Student: The target is a cyclase/dehydrase: MATIEHSEIIKASPERVFELLRRVEDFADYSDLIRSIDTLGNDRYRWHVRAVGMDWSFDVVVTEIQPPHVLAWESLEGVKNQGRYKLRAVPEGTEVELTLHYDIRNRLMEKAVNKAAKPLVGKVSRQILERVEARLHE

The starting minibinder is: GEEDEEDEEEFELLLKVLIKFAKDQHDHMSPKQRKAFSNLLSSGASKENIKLFILSYMFEQPGIDLDGAENEEDVYNVLEEYMKKQ

A model of the two together, with the target as the first chain:
Amino acid sequence: MATIEHSEIIKASPERVFELLRRVEDFADYSDLIRSIDTLGNDRYRWHVRAVGMDWSFDVVVTEIQPPHVLAWESLEGVKNQGRYKLRAVPEGTEVELTLHYDIRNRLMEKAVNKAAKPLVGKVSRQILERVEARLHE
Amino acid sequence: GEEDEEDEEEFELLLKVLIKFAKDQHDHMSPKQRKAFSNLLSSGASKENIKLFILSYMFEQPGIDLDGAENEEDVYNVLEEYMKKQ
Repeated sequence: MATIEHSEIIKASPERVFELLRRVEDFADYSDLIRSIDTLGNDRYRWHVRAVGMDWSFDVVVTEIQPPHVLAWESLEGVKNQGRYKLRAVPEGTEVELTLHYDIRNRLMEKAVNKAAKPLVGKVSRQILERVEARLHE
Repeated sequence: GEEDEEDEEEFELLLKVLIKFAKDQHDHMSPKQRKAFSNLLSSGASKENIKLFILSYMFEQPGIDLDGAENEEDVYNVLEEYMKKQ
């Protein structure tokens, strides 16, 4: 099990941040890498992403909703992965922590994937949260 | 630090193995895969992005089994055996 984490503070209340993050289909507005998101019903979503020159498609289901603090999801097909946002009130606003887990058995490959993906995940996560903050302050 | 330097060396050795593999796979890639790889190399893409492309390509290939690989030399040997069967 490999883990990637990213954290950023957004200048808004946890309730306001959660309201935007809960609208999963809107994530396509928050990152250049997310081409589109199809709503499939029953908290299921099909993501269309362009990364490393290739197009990717994967389905997720929202598995945990605890407003305004927790939103979690997992993959339905392909590489098994799980993601979680944890929102915590801080003096400056809301600390948003992203945690991603994925299964890779081989330790060398796990390290290689983690090292290669970490910068991309960090960039995408920062872009998402900056655009969420921008929308909250419109 | 010393641990950061060891990680960089390990990364560089593995990256060399992966790039060699990807270049040897040129004729087996789809036109779209070839274009993506060529663009990554010519655009000055980060080492991480190049590695991620190659890893993604590898995971799509049936018959590559890296479960027992413990270092870059093991990875090289697994990939060489895979290519002999193509």

Tutor: All structures and effects of changes here are inferred from computed predictions, not measured.

Student: What does L18F do in the binder's first helix?

Tutor: It is predicted to be damaging. L18 has no stable target contact, while phenylalanine reaches target M109. That gain doesn't explain the setback, though the ring may crowd its neighbours.

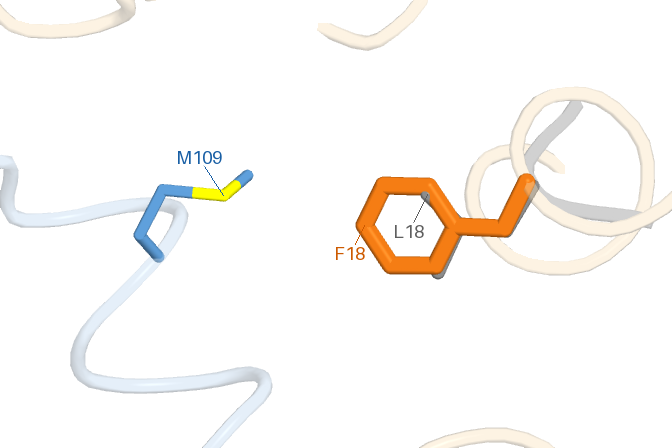
L18F beside target M109, with the old side chain gray, the new orange and target residues blue. Only one of the repeated predictions is pictured each time, with dashes for its possible hydrogen bonds; only those that persist from model to model count as bonds in the text.

Student: And N49L, L52A and L55I in helix 3?

Tutor: Together they are predicted to be severely damaging, leaving no reliable pose. Originally, N49 meets target V52, L52 lies against target V52, A116, A117 and L120, and L55 covers target A112 and V113. Shrinking L52 could remove central hydrophobic packing, but no change is isolated.

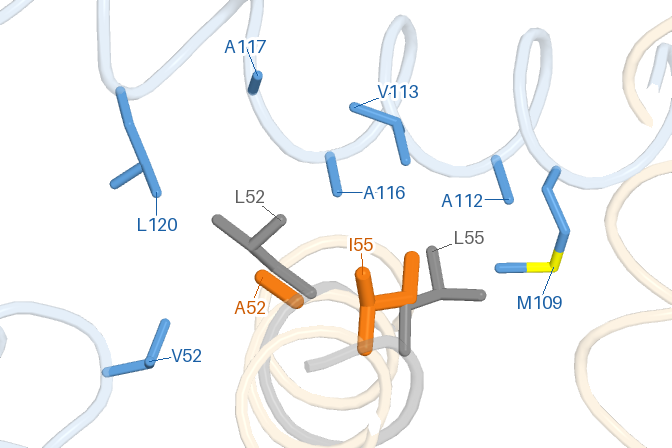
L52A and L55I with target V52, M109, A112, V113, A116, A117 and L120.

Student: What about F53L, M58I and V75K?

Tutor: This mutant is also predicted to be very damaging, and its placement is uncertain. In the starting design, F53 rests on target V52 and M54, while M58 and helix 4's V75 graze target M109. Losing the ring or putting charge near nonpolar surface might contribute.

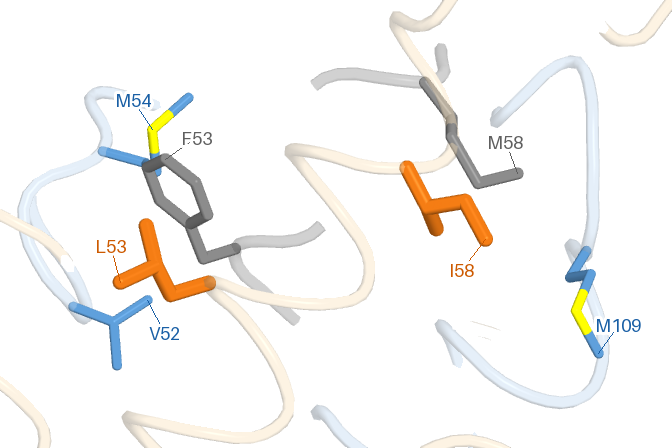
F53L and M58I with target V52, M54 and M109.

Student: How does K51I fare in helix 3?

Tutor: It is predicted to be strongly advantageous, giving the best design so far. Lysine lies against target A112 and A116; isoleucine keeps only A116, and binder L52 loses target V52. The benefit may come from removing a charge from a hydrophobic patch.

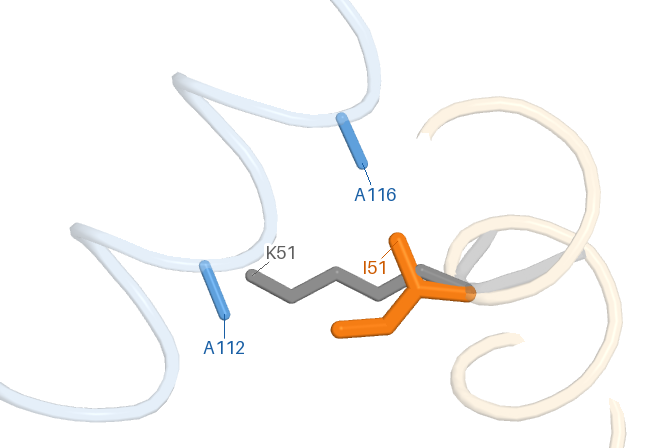
K51I with target A112 and A116.

Student: Keeping I51, what do L66P, N71D and E72D do?

Tutor: Predictions make them highly damaging. In the loop, L66 hydrogen-bonds through its backbone to target N106 and contacts target M109; proline, which lacks a backbone NH, only skims both. Both aspartates lose marginal contact with target L108, the pose shifts, and binder D67 also loses its bond to N106. Loop disruption is a plausible cause, though the changes aren't separated.

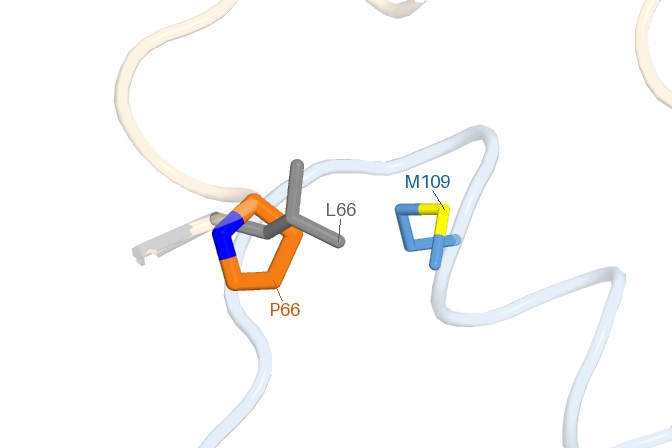
L66P near target M109, with the old binder overlaid on the new pose.

Student: And H26F in helix 1?

Tutor: It is predicted to be tolerated, making little difference, so H26 stays. Neither side chain steadily contacts the target.

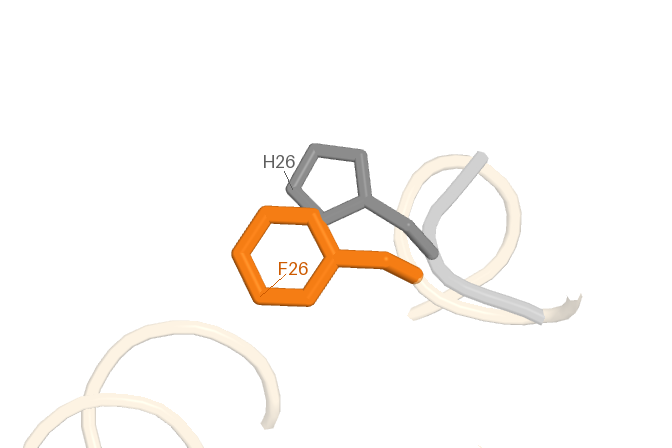
H26F, with no target residue close enough to draw.

Student: What happens with D67L in the loop?

Tutor: The prediction is that it's damaging. Aspartate forms a salt bridge with target R105 and a backbone hydrogen bond to N106; leucine merely brushes target D103 and R105. The binder shifts and its L66 loses the bond to N106, suggesting that the charge helps position this loop.

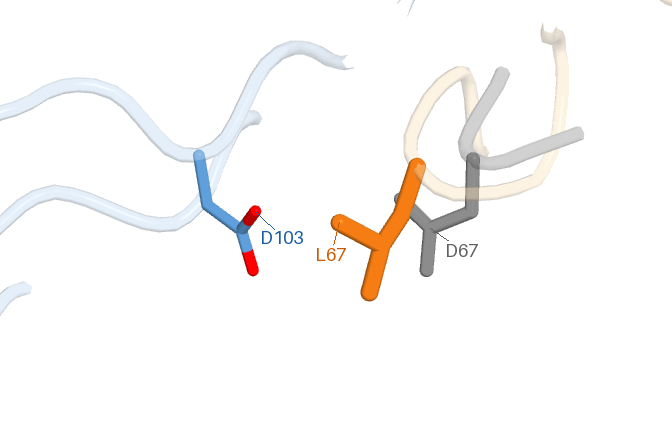
D67L near target D103, with the old binder overlaid on the new pose.

Student: What about K32Q in helix 2?

Tutor: That is predicted to be neutral, and isn't kept. Lysine forms a salt bridge with target D55 but sits near the target's positive R50. Glutamine hydrogen-bonds to D55 and touches target M54, so lost attraction and relieved repulsion may cancel.

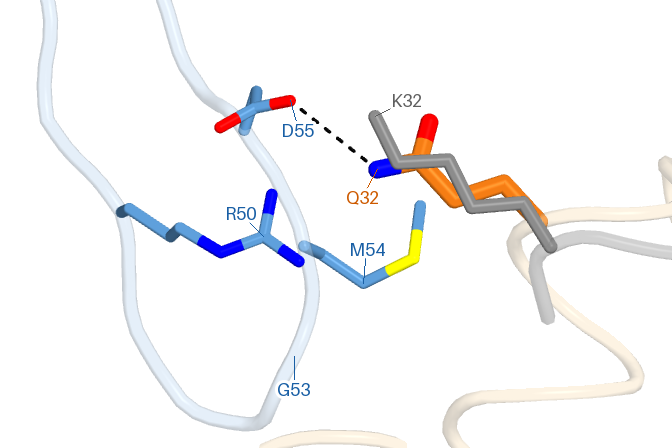
K32Q with target R50, G53, M54 and D55.

Student: And E10Y, L14F and L40Y together?

Tutor: They are predicted to be very damaging. In helix 1, Y10 gives up the salt bridge to target K111, while F14 retains target L108 and M109. In helix 2, Y40 adds a hydrogen bond to target V52's backbone, but binder A36 loses target G53 and M54. Added bulk and lost charge could both matter.

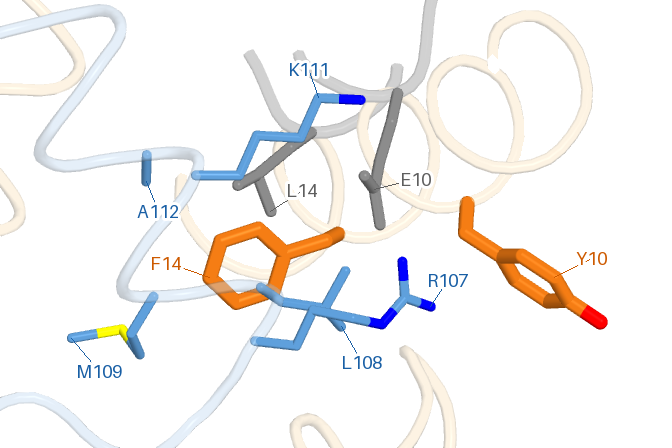
L14F and E10Y with target R107, L108, M109, K111 and A112.

Student: How about Y76E in helix 4?

Tutor: It is predicted to be tolerated, without benefit, and isn't kept. Neither residue has a lasting target contact.

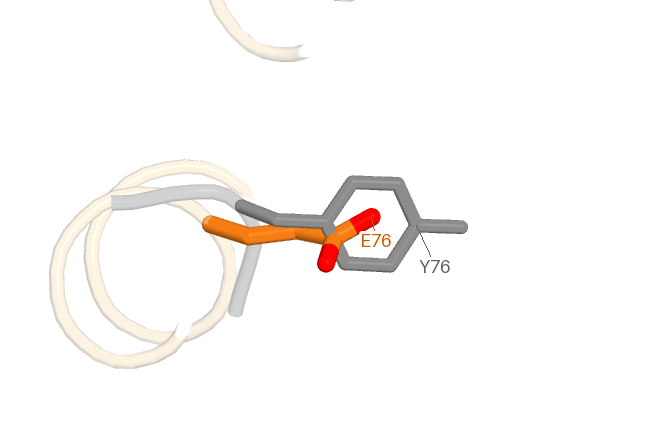
Y76E, with no target residue near enough to show.

Student: What if L18F, K32Q and L55A are combined?

Tutor: This mutant is predicted to be advantageous and becomes the best design so far. F18 meets target M109, and Q32 engages target M54 and D55. A55 largely gives up leucine's contacts with target A112 and V113, while binder M58 and F59 settle against M109 and binder F11 gains A112. Since L18F alone hurts and K32Q alone is neutral, the small alanine may make room for the ring, but L55A is never tested alone.

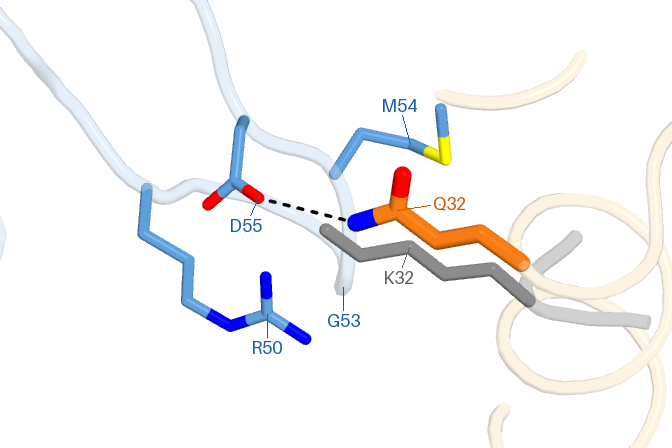
K32Q with target R50, G53, M54 and D55.

Student: Carrying those three forward, what does A36R do in helix 2?

Tutor: It is predicted to be severely damaging. Alanine fits against target G53 and M54. Arginine hydrogen-bonds to G53's backbone but brings positive charge near target R50, and binder Q32 loses target M54 and D55. Both size and charge seem unsuitable.

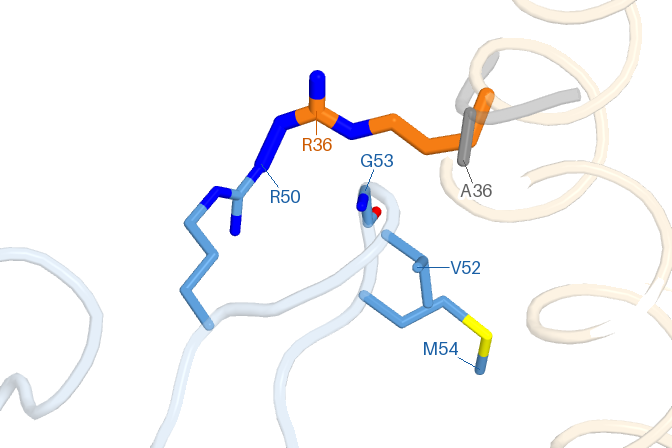
A36R with target R50, V52, G53 and M54.

Student: And I51Y?

Tutor: A damaging effect is predicted. Tyrosine adds target A112 and V113 to the A116 contact, but the pose moves and binder M58 loses target M109. The rigid ring may be too bulky for this spot.

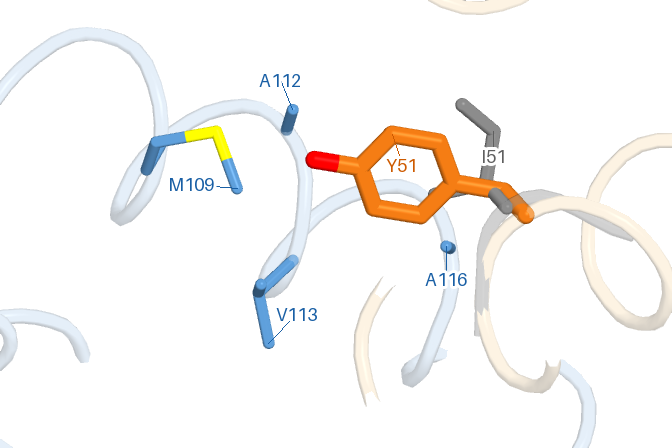
I51Y with target M109, A112, V113 and A116.

Student: What about E70D in the loop?

Tutor: It is predicted to be neutral, so E70 stays. Glutamate only grazes target L108, leaving the shorter aspartate little to lose.

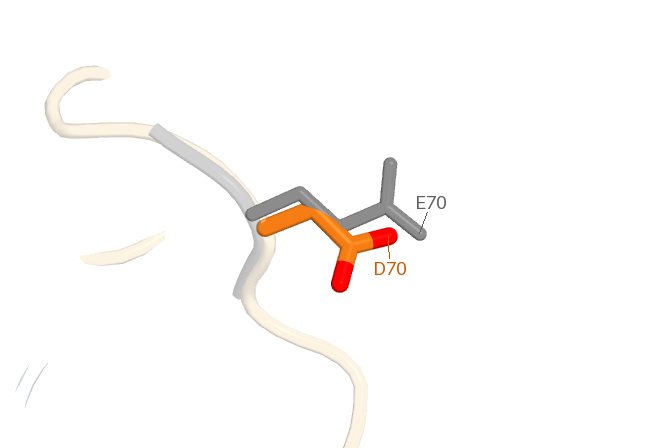
E70D, with no target residue within drawing range.

Student: How does I51M fare?

Tutor: It is predicted to be advantageous, and joins the best design so far. Methionine spans target A112 and A116, where isoleucine meets only A116. Binder F59 gains target V113, and binder D67 forms its salt bridge with target R105. A flexible, uncharged chain probably fits these alanines better than lysine, branched isoleucine or bulky tyrosine.

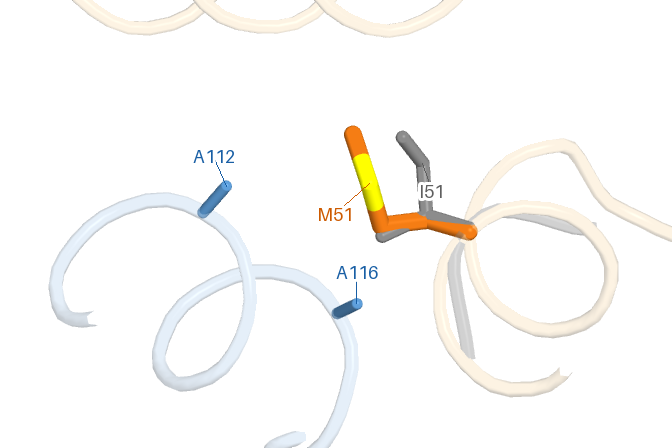
I51M with target A112 and A116.

Student: With M51 in place, what about A36L?

Tutor: This change is predicted to be damaging. Leucine still contacts target G53 and M54, but binder Q32 and Q33 lose M54, and Q32's hydrogen bond to target D55 disappears. As with arginine, a larger residue seems to displace its neighbours.

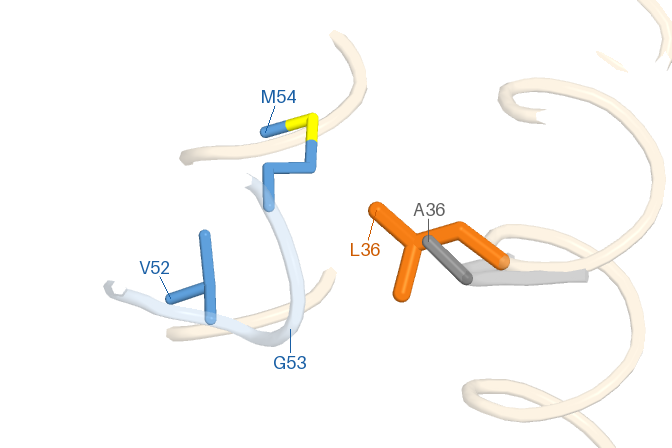
A36L with target V52, G53 and M54.

Student: And F11N, M58A and D67R?

Tutor: The trio is predicted to be highly damaging, with no dependable binding arrangement. It removes the ring lying on target A112, K115 and A116, shortens a side chain contacting target M109, and reverses the charge facing target R105. Any of these could contribute.

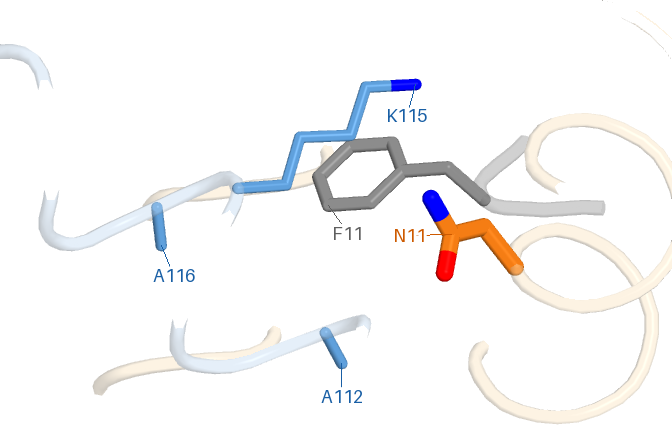
F11N with target A112, K115 and A116.

Student: What does E48K do in helix 3?

Tutor: It is predicted to be tolerated, with no real gain, so E48 stays. Both residues lie against target A116 and P119. Lysine adds target K115, while binder D7 and L52 lose packing against target K111 and L120, respectively. Charge seems to matter little here.

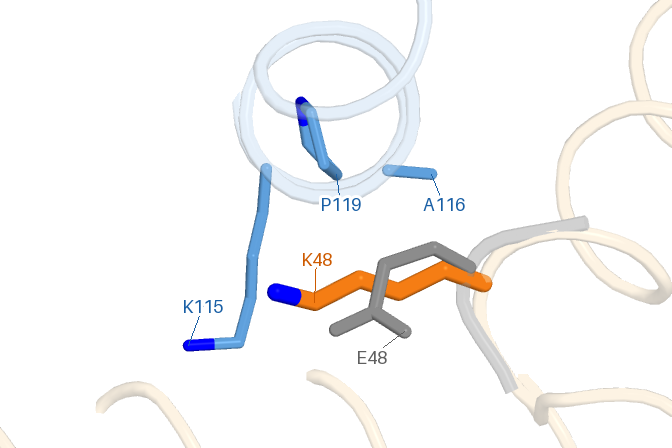
E48K with target K115, A116 and P119.

Student: Which design is best overall?

Tutor: The one carrying L18F, K32Q, K51M and L55A, a set predicted to be strongly advantageous over the start, with a confidently modelled interface: GEEDEEDEEEFELLLKVFIKFAKDQHDHMSPQQRKAFSNLLSSGASKENIMLFIASYMFEQPGIDLDGAENEEDVYNVLEEYMKKQ

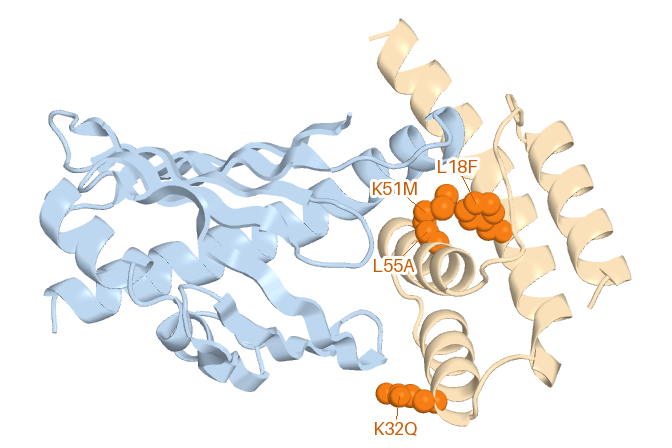
The final complex, with the target pale blue, the binder pale orange and side chains differing from the start as orange spheres.

Student: What does this target want from a binder?

Tutor: The predictions favor hydrophobic cover along the target helix from L108 to L120, supplied by binder F11, L14, M51, L52, M58 and F59, though several of these are changed only in groups or not at all. Position 51 does best with flexible, nonpolar methionine, and F18 is favored only alongside A55 and Q32.

Against the target's V52 to D55 stretch, they favor a small residue at binder position 36, with aromatic F53 nearby and glutamine or lysine at 32 to meet D55. In the binder's loop, they favor acidic D67 facing target R105, and L66 and A69 backbones able to hydrogen-bond to target N106. The binder's acidic D7, E8 and E10 pair with target K111 and K115.

They disfavor bulk at 36, lysine or tyrosine at 51, losing the acid at 67, and replacing several interface hydrophobic residues at once.